A binder for the bacterial protein PhnA faces a mixed surface. Hydrophobic side chains ask to be covered, strands and loops offer backbone groups that need hydrogen-bonding partners, and lysines nearby put a price on misplaced charge. Here a nanobody has to reconcile these demands.

The target sequence: MEPRDASGHILQDGDSVTLAKDLKVKGMPKVLKRGETLKNIKVESDTSIECKIGKSTISVIAAFVKKKK

The starting nanobody: QVQLVESGGGLVQAGGSLRLSCAASGFTFSDRLMGWYRQAPGKEREFVAAIITEDDDPYYADSVKGRFTISRDNAKNTVYLQMNSLKPEDTAVYYCAVDLDPAGINKKLNRYWGQGTQVTVSS

Co-folded model of the target and the binder:
């Protein structure tokens, strides 16, 4: 199953996305801001994606991002 | 254990309204990411709406904006979905979900699902 962003666009491995809302991530000193770009995502489940932040990874609900053109 | 019990589903005519409830137990309700998803027969599960139970900042799928409202009552450990202007394409099983461990460094989401409640919108 393929996750979809808030607009219903299918997200695939390698896509770039922008955050559709601010995200507070445990273990990070700063909130990830709406509009921030996350590149080279990986599909994690039918509702979530995995993104790299520096050398670490985070999991994000797919509906909290928008696929970048 | 974590339990999410949906209620309020049913049969309704197009243009009608329904209010879904999701009663939560087995975890501390505050500061959780809770939301609604739906799945029609033969289709993928679709995001509907989400809210962080401590905040008042709901987030909606584009397909339901302006028609659906997510809310919570922290005293009752309950999340609601008010569905207005219902259309036949809203027909689906609606699932409540909670993420007990919001996104963390090198952590996967820890999501739990309810059993679902059927919403049927006739034309």
């Amino acid at each position: 199953m393929e996750p979809r962003d808030a607009s219903g666009h299918i997200l695939q491995d390698g896509d770039s996305v922008t955050l559709a809302k601010d995200l507070k991530v445990k273990g990070m000193p700063k909130v990830l801001k709406r509009g921030e770009t996350l590149k080279n995502i990986k599909v994690e489940s039918d509702t979530s994606i995995e993104c790299k932040i520096g050398k670490s990874t985070i999991s994000v609900i797919a509906a909290f991002v928008k696929k970048k053109k | 254990q974590v339990q999410l019990v949906e209620s309020g589903g049913g049969l309704v005519q197009a243009g009608g309204s329904l209010r879904l409830s999701c009663a939560a137990s087995g975890f501390t309700f505050s500061d959780r990411l809770m939301g609604w998803y739906r799945q029609a027969p033969g289709k993928e599960r679709e995001f509907v709406a989400a809210i962080i139970t401590e905040d008042d900042d709901p987030y909606y799928a584009d397909s339901v904006k302006g028609r659906f409202t997510i809310s919570r009552d922290n005293a009752k450990n309950t999340v609601y979905l008010q569905m207005n202007s219902l259309k036949p394409e809203d027909t689906a099983v609606y699932y409540c979900a909670v993420d007990l461990d919001p996104a963390g460094i090198n952590k996967k989401l820890n999501r739990y699902w309810g059993q679902g409640t059927q919403v049927t919108v006739s034309s």

Every structure and outcome below expresses a computational prediction of the interface, and none is a laboratory measurement. Residues are numbered sequentially along each chain, without an antibody numbering scheme.

At the start, the binder's CDR3 loop makes backbone hydrogen bonds with target Lys26, Thr57 and Ser59. Binder Leu33, Ala50, Tyr59, Leu109 and Arg111 cover a hydrophobic patch formed by target Ile61 and Phe64, and the framework adds salt bridges around the edge. Each step makes substitutions in the best design so far, called the incumbent, and is judged against it.

Step 1 evaluates Ile105Met + Arg111Thr, both in CDR3. This binder is predicted to bind about as strongly as the incumbent, which stays. Methionine keeps isoleucine's packing on target Gly27 and Met28 and extends it to Ser56 and Ile58, but the backbone hydrogen bond to Lys26 goes. Thr111 gives up arginine's contact with target Ile61 to pack on and hydrogen-bond with Thr47. The gains and losses appear to cancel.

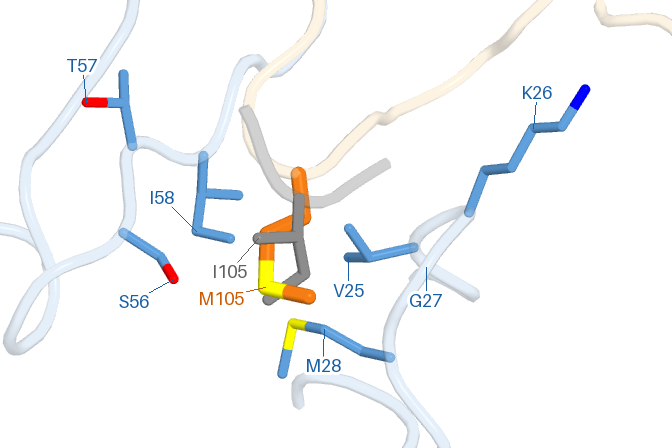
Ile105Met beside target Lys26, Gly27, Met28, Ser56 and Ile58, with the old side chain gray, the new one orange and target residues blue. Only one of the repeated predictions is pictured each time, with dashes for its possible hydrogen bonds; the text follows the consensus of the predictions, so the two can differ.

In step 2, predicted binding after Asp99Ala + Gly104Ile is about the same, and neither CDR3 substitution is kept. Both original residues only graze the target. Ala99 now packs on target Ile61, while Ile104 lies against Lys26 and makes a backbone hydrogen bond with Ser59. Binder Asn106, however, loses a hydrogen bond to target Thr57. Added contacts need not add up to an advantage.

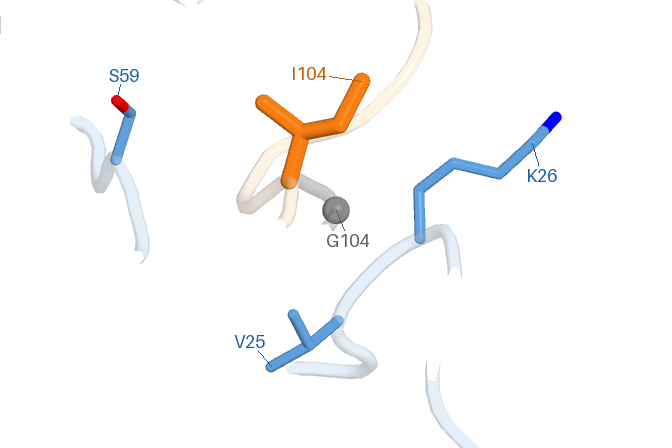
Gly104Ile with target Val25, Lys26 and Ser59.

In step 3, the Asp57Asn + Arg111Gly variant is predicted to bind worse and is set aside. Asp57, in CDR2, has only marginal contact with target Lys21, whereas Arg111 rests on Ile61. Glycine removes that side chain and loosens the backbone, a plausible cost. The variant has no reliable modelled position on the target, so its new contacts are unknown.

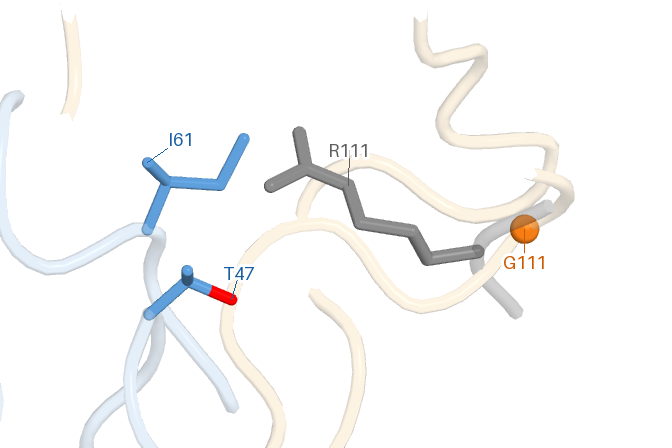
Arg111Gly near target Thr47 and Ile61, with the variant laid onto the earlier design's pose.

Step 4 tries Ile105Asp + Arg111Asn, and the expected effect on affinity is detrimental. Again the binder finds no dependable placement. Aspartate would put a charge where isoleucine packs on target Gly27 and Met28, and asparagine is a short, polar replacement for the arginine lying on Ile61. Either could spoil nonpolar packing, and the incumbent stands.

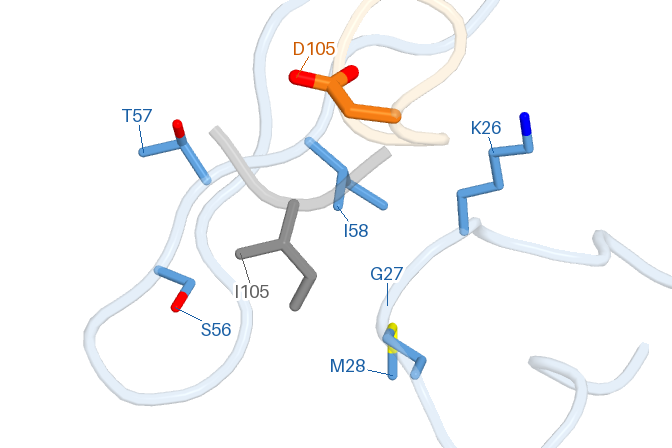
Ile105Asp near target Lys26, Gly27 and Met28, with the variant laid onto the earlier design's pose.

In step 5, Asp57Tyr + Leu109Val amounts to a predicted loss for binding and is dropped. The complex is too uncertain to read. In the incumbent, Leu109 of CDR3 packs on target Ser59 and Ile61, and the shorter valine may not reach them. A bulky ring at binder position 57, near target Lys21, could also be responsible.

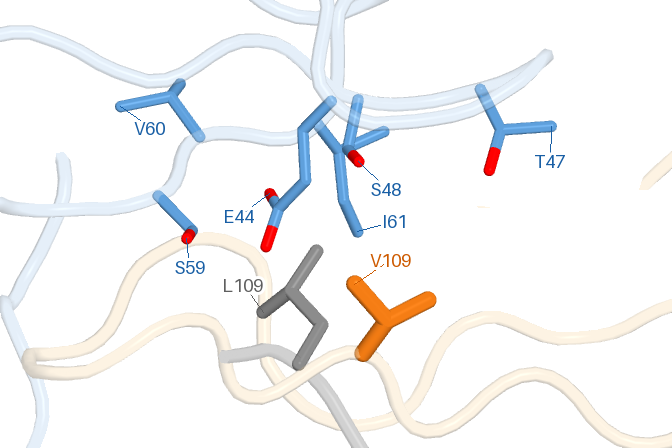
Leu109Val with target Ser48, Ser59, Val60 and Ile61.

In step 6, Lys108Ile + Leu109Ile is computed to be unfavorable, with no settled binding arrangement, and is discarded. Lys108 in CDR3 lies against target Glu44, whose charge isoleucine cannot complement. At binder position 109, isoleucine preserves leucine's size but branches next to the backbone, as valine does. Shape may matter there, although neither replacement is tested alone.

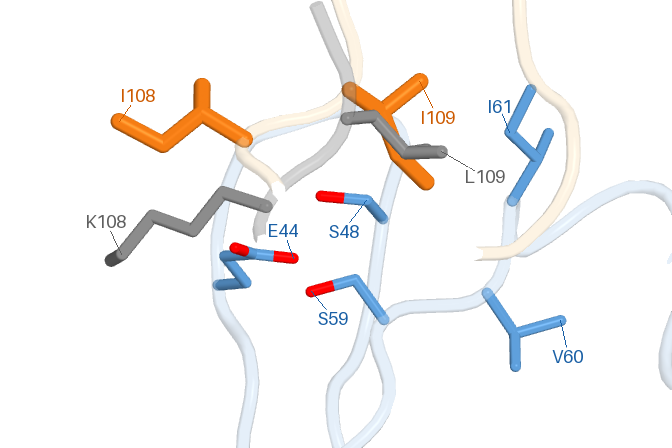
Lys108Ile + Leu109Ile with target Glu44, Ser59 and Ile61.

Step 7 evaluates Tyr59Ala + Arg111Tyr. This binder is predicted to bind more weakly than the incumbent and is not retained. The Tyr59 ring in CDR2 spans target Ala6, Ala20 and Phe64, a surface that alanine's methyl group cannot cover. The other substitution replaces a flexible chain on target Ile61 with a rigid ring. Without a trustworthy modelled complex, the two effects remain conjectures.

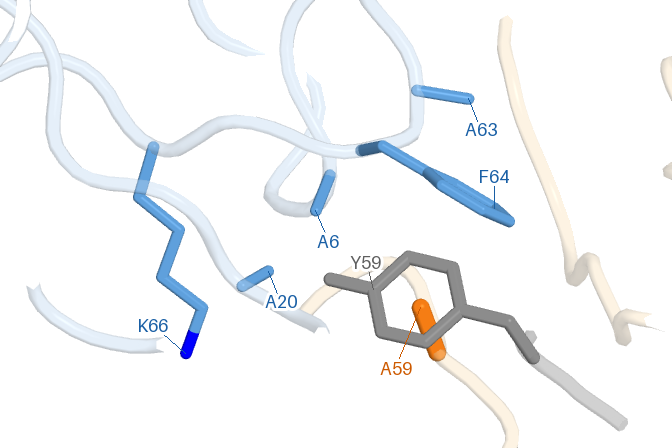
Tyr59Ala with target Ala6, Ala20 and Phe64.

In step 8, predicted binding after Gly104Ile + Lys107Gly is stronger, and this variant becomes the incumbent. As in step 2, isoleucine replaces a glancing contact with packing on target Lys26 and a backbone hydrogen bond with Ser59. Gly107 lacks the backbone hydrogen bond that Lys107 made to Ser59 and hardly meets the target.

The whole binder shifts. Its Asp31 gains a salt bridge with target Lys21 and its Ile52 reaches Ala63, while its Leu33 leaves Phe64 and its Glu44 loses a salt bridge with Arg4. Since Ile104 brought no net gain alongside Ala99 and Lys107, its value may depend on its neighbors, perhaps on the backbone freedom that glycine supplies.

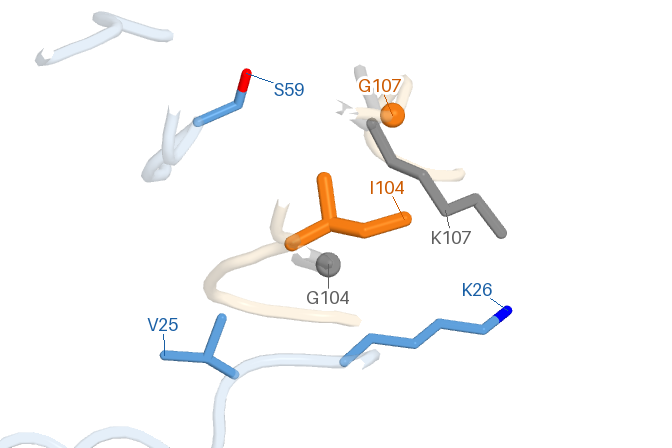
Gly104Ile + Lys107Gly with target Val25, Lys26 and Ser59.

In step 9, the Ile104Phe + Gly107Tyr variant is predicted to bind worse, so isoleucine and glycine remain. Phe104 loses the packing on target Lys26 and the backbone hydrogen bond with Ser59, and Tyr107 only brushes Ser59. Binder Ala103 also leaves target Val60, and Ile105 and Asn106 leave target Ser56. The rings seem to prevent this stretch of CDR3 from seating closely.

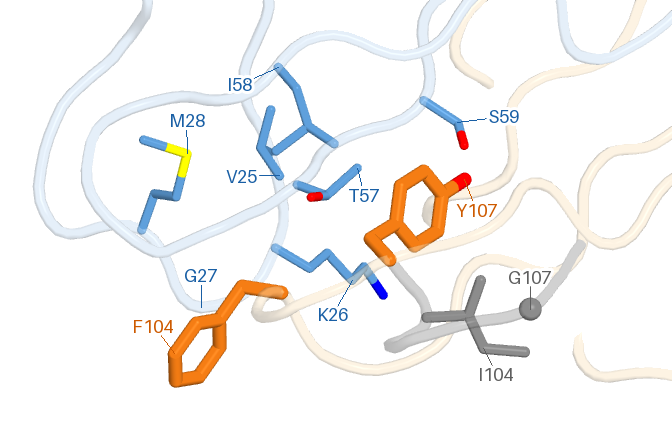
Ile104Phe + Gly107Tyr near target Lys26, Ile58 and Ser59, with the old binder laid onto the new pose.

Step 10 tries Arg32Tyr + Leu33Val in CDR1, and the expected effect on affinity is beneficial. Both are carried forward. Position 32 has no persistent target contact with either side chain. Leu33 lies on target Thr47 and Ile61, whereas Val33 lies on Ile61 and Phe64. Binder Phe47 and Ala50 regain target Ala63 and Phe64, and the salt bridge to target Arg4 returns as that from binder Asp31 to Lys21 goes. The smaller valine may let the hydrophobic surfaces settle together, though an indirect contribution from Tyr32 cannot be excluded.

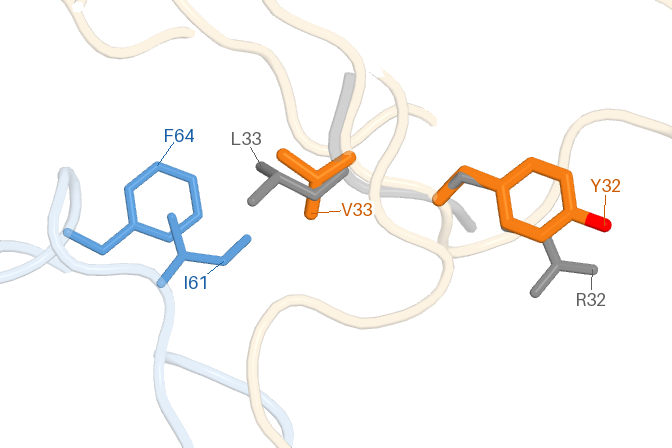
Arg32Tyr + Leu33Val with target Ile61 and Phe64, the old binder laid onto the new pose.

In step 11, Glu54Ser + Leu100Asp amounts to a large predicted gain for binding and gives a new incumbent. Neither position, in CDR2 and CDR3 respectively, touches the target consistently before or after. Elsewhere, binder Asp55 takes over a salt bridge with target Lys21 from Asp57, which now packs on that lysine. Binder Glu44 trades its salt bridge with target Arg4 for packing. These modest exchanges do not explain so large a gain; a change in the loops' preferred shapes is one possibility.

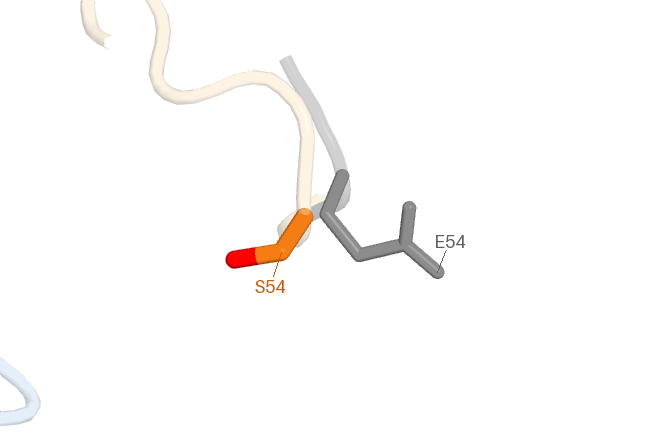
Glu54Ser, with no target residue close enough to be drawn.

In step 12, Gly107Lys + Arg111Phe is computed to be strongly unfavorable and is rejected. By now Gly107 makes a backbone hydrogen bond to target Ser59, which lysine merely preserves. Arg111 now rests on target Thr47, and phenylalanine covers both Thr47 and Ile61. However, binder Asp99 loses its packing on Ile61, and binder Glu44 leaves target Arg4 and sits near the like-charged Glu2. The ring may win its contact by displacing others.

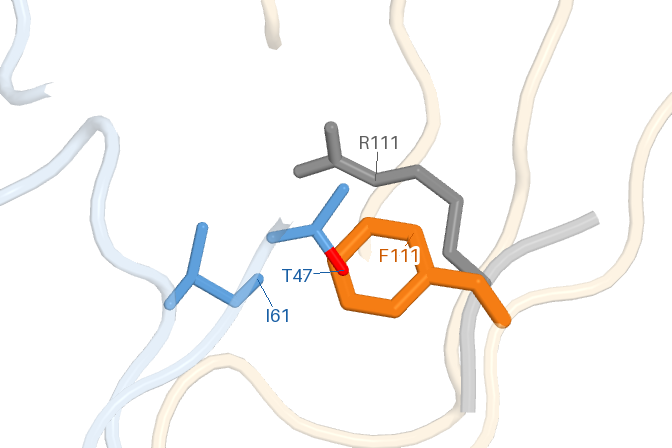
Arg111Phe with target Thr47 and Ile61.

Step 13 evaluates Asp57Arg + Gly107Arg. This binder is predicted to bind far more weakly, and the incumbent is kept. Arg57 abandons aspartate's contact with target Lys21 and scarcely reaches Ala6, as might be expected when like charges repel. Arg107 retains the backbone hydrogen bond to target Ser59 but adds nothing. The binder shifts, pulling its Phe47 off target Ala63 and its Ala50 off Phe64.

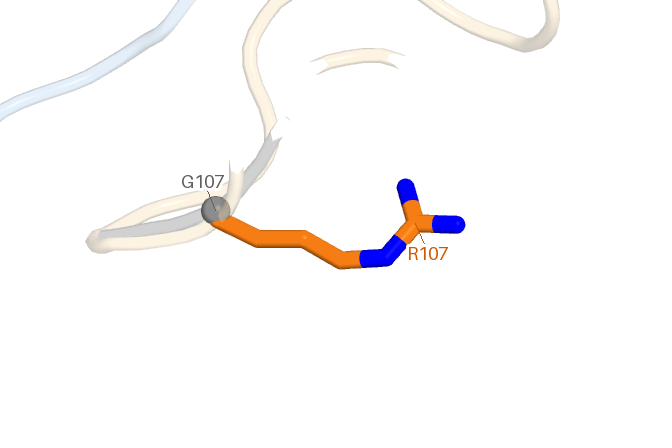
Gly107Arg, with no target residue close enough to be drawn.

In step 14, predicted binding after Phe29Ile + Arg111Phe is much weaker, and neither is adopted. Position 29 in CDR1 has no lasting target contact in either form, though it could help support its loop. Phe111 again adds target Ile61 to the contact with Thr47, while binder Glu44 loses target Arg4 and the salt bridge to Lys21 passes from binder Asp55 to Asp57. A second large loss with a different partner casts suspicion on Phe111.

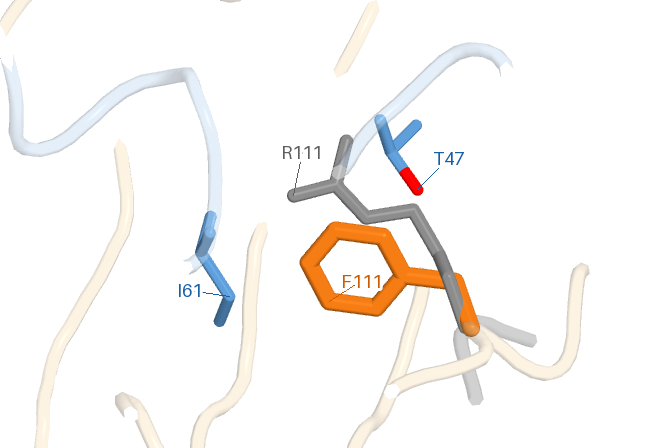
Arg111Phe beside target Thr47 and Ile61.

In step 15, the Asp57Asn + Asp101Glu variant is predicted to bind about as well, leaving the incumbent in place. In CDR3, Glu101 keeps both the packing and the salt bridge that aspartate makes with target Lys26, so the extra methylene seems to be accommodated. Asn57 largely withdraws from target Lys21 at little apparent cost. That tolerance hints that Arg111Gly mattered more in step 3, although the surrounding design has since changed.

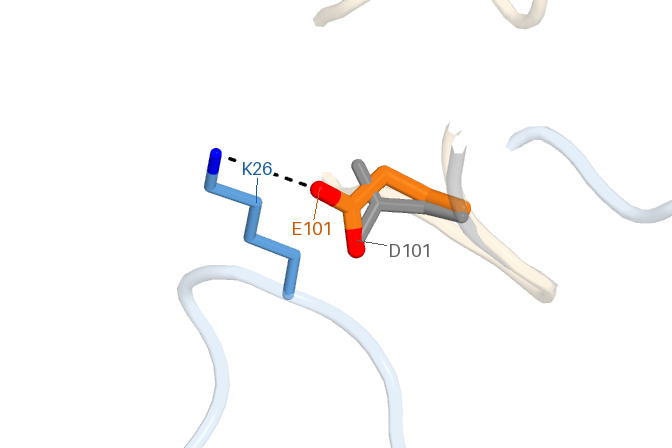
Asp101Glu with target Lys26.

Step 16 tries Asp101Asn + Pro102Leu in CDR3, and the expected effect on affinity is detrimental. Asn101 still packs on target Lys26 but, being neutral, forms no salt bridge. Leu102 keeps proline's backbone hydrogen bond with target Ile61 and its packing on Phe64, and also reaches Leu23. That addition apparently fails to repay the lost charge, the lost rigidity of proline, or both. The pair is dropped.

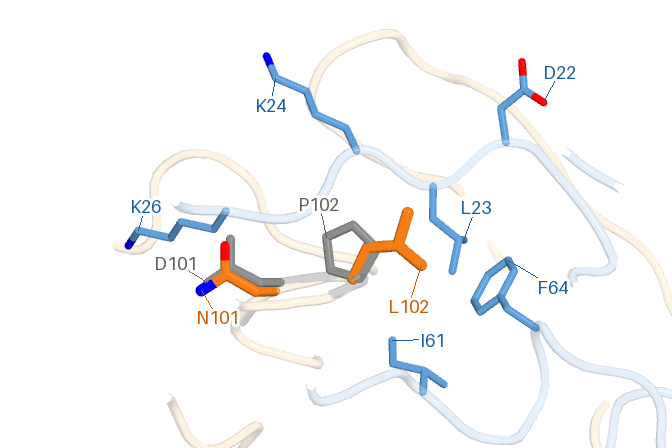
Asp101Asn + Pro102Leu with target Leu23, Lys26, Ile61 and Phe64.

In step 17, Ile105Leu + Arg111Phe amounts to a large predicted loss for binding and is set aside. Leucine keeps the backbone hydrogen bond with target Lys26 and the packing on Gly27 and Met28, but misses Ser56 and Ile58, which Ile105 reaches in the incumbent. Phe111 once more spreads from target Thr47 onto Ile61. Binder Asp99 leaves Ile61, and Asp101 loses its salt bridge with target Lys26. Phe111 is the common element in three large losses, though it is never tested alone.

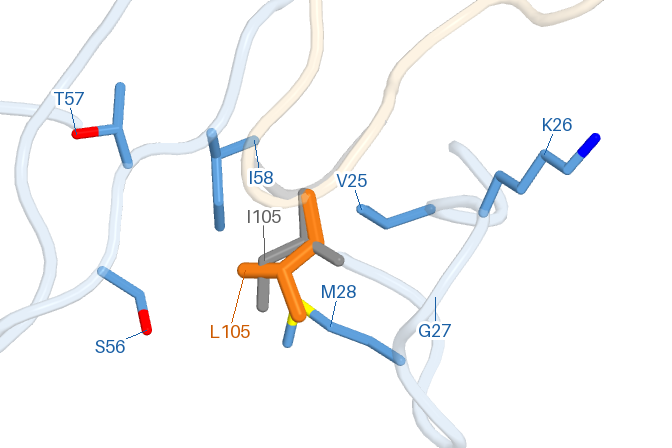
Ile105Leu with target Lys26, Gly27, Met28, Ser56 and Ile58.

In step 18, Tyr59Asp + Ile104Gln is computed to be strongly unfavorable and is rejected. Asp59 gains a salt bridge with target Lys21 and still touches Phe64, but gives up tyrosine's coverage of Ala6 and Ala20. Gln104 retains isoleucine's packing on target Lys26 and backbone hydrogen bond with Ser59. The visible changes point toward position 59, where an ion pair may be poor payment for a broad ring, but the more polar glutamine could contribute.

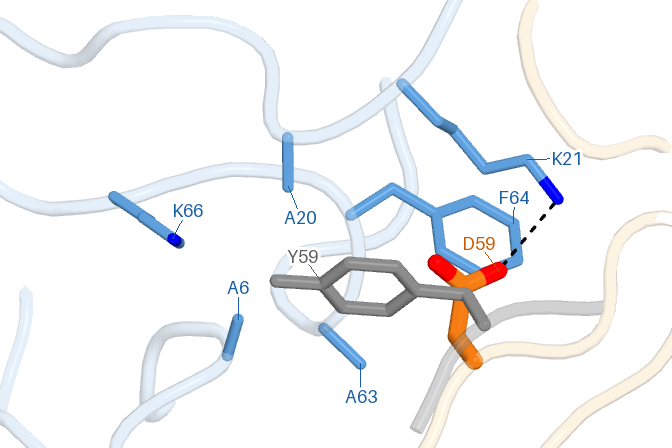
Tyr59Asp with target Ala6, Ala20, Lys21 and Phe64.

The best design overall is the incumbent from step 11, carrying Arg32Tyr + Leu33Val + Glu54Ser + Leu100Asp + Gly104Ile + Lys107Gly. Its interface is modelled with confidence, and it is predicted to bind far better than the starting nanobody.

Its sequence: QVQLVESGGGLVQAGGSLRLSCAASGFTFSDYVMGWYRQAPGKEREFVAAIITSDDDPYYADSVKGRFTISRDNAKNTVYLQMNSLKPEDTAVYYCAVDDDPAIINGKLNRYWGQGTQVTVSS

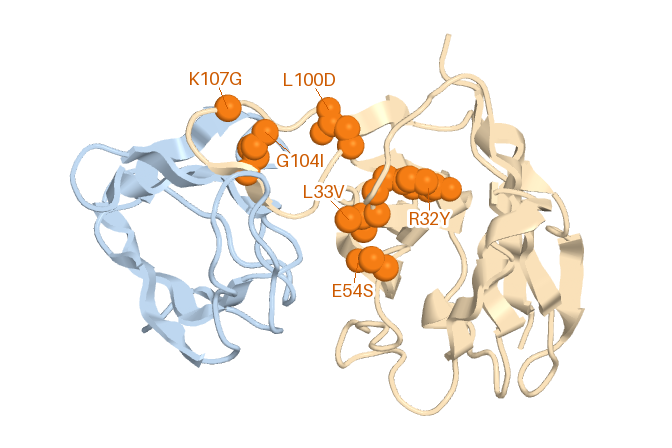
The whole final complex, with the target pale blue, the binder pale orange and the side chains that differ from the start as orange spheres.

For this target, the predictions favor a CDR3 whose backbone, at positions 102 to 107, hydrogen-bonds with target Lys26, Thr57, Ser59 and Ile61. The preferred side chains there are proline at 102, isoleucine at 104 and 105, and glycine at 107. They also favor close nonpolar cover of target Ile61 and Phe64, supplied by binder Val33, Ala50, Ile52, Pro102 and Leu109, with the Tyr59 ring extending over target Ala6 and Ala20. Acidic side chains suit the flanking lysines: aspartate at binder position 55 for target Lys21, and aspartate or glutamate at 101 for Lys26. Binder Tyr32, Ser54 and Asp100 belong to improved designs despite lacking steady contacts.

The same predictions argue against aromatic rings at binder positions 104, 107 and 111, positive charge at 57 and 107, aspartate at 105, valine or isoleucine at 109, and small replacements for Tyr59. Because every substitution comes with a partner, these preferences are inferences, best supported where they recur, as with keeping Arg111 over phenylalanine.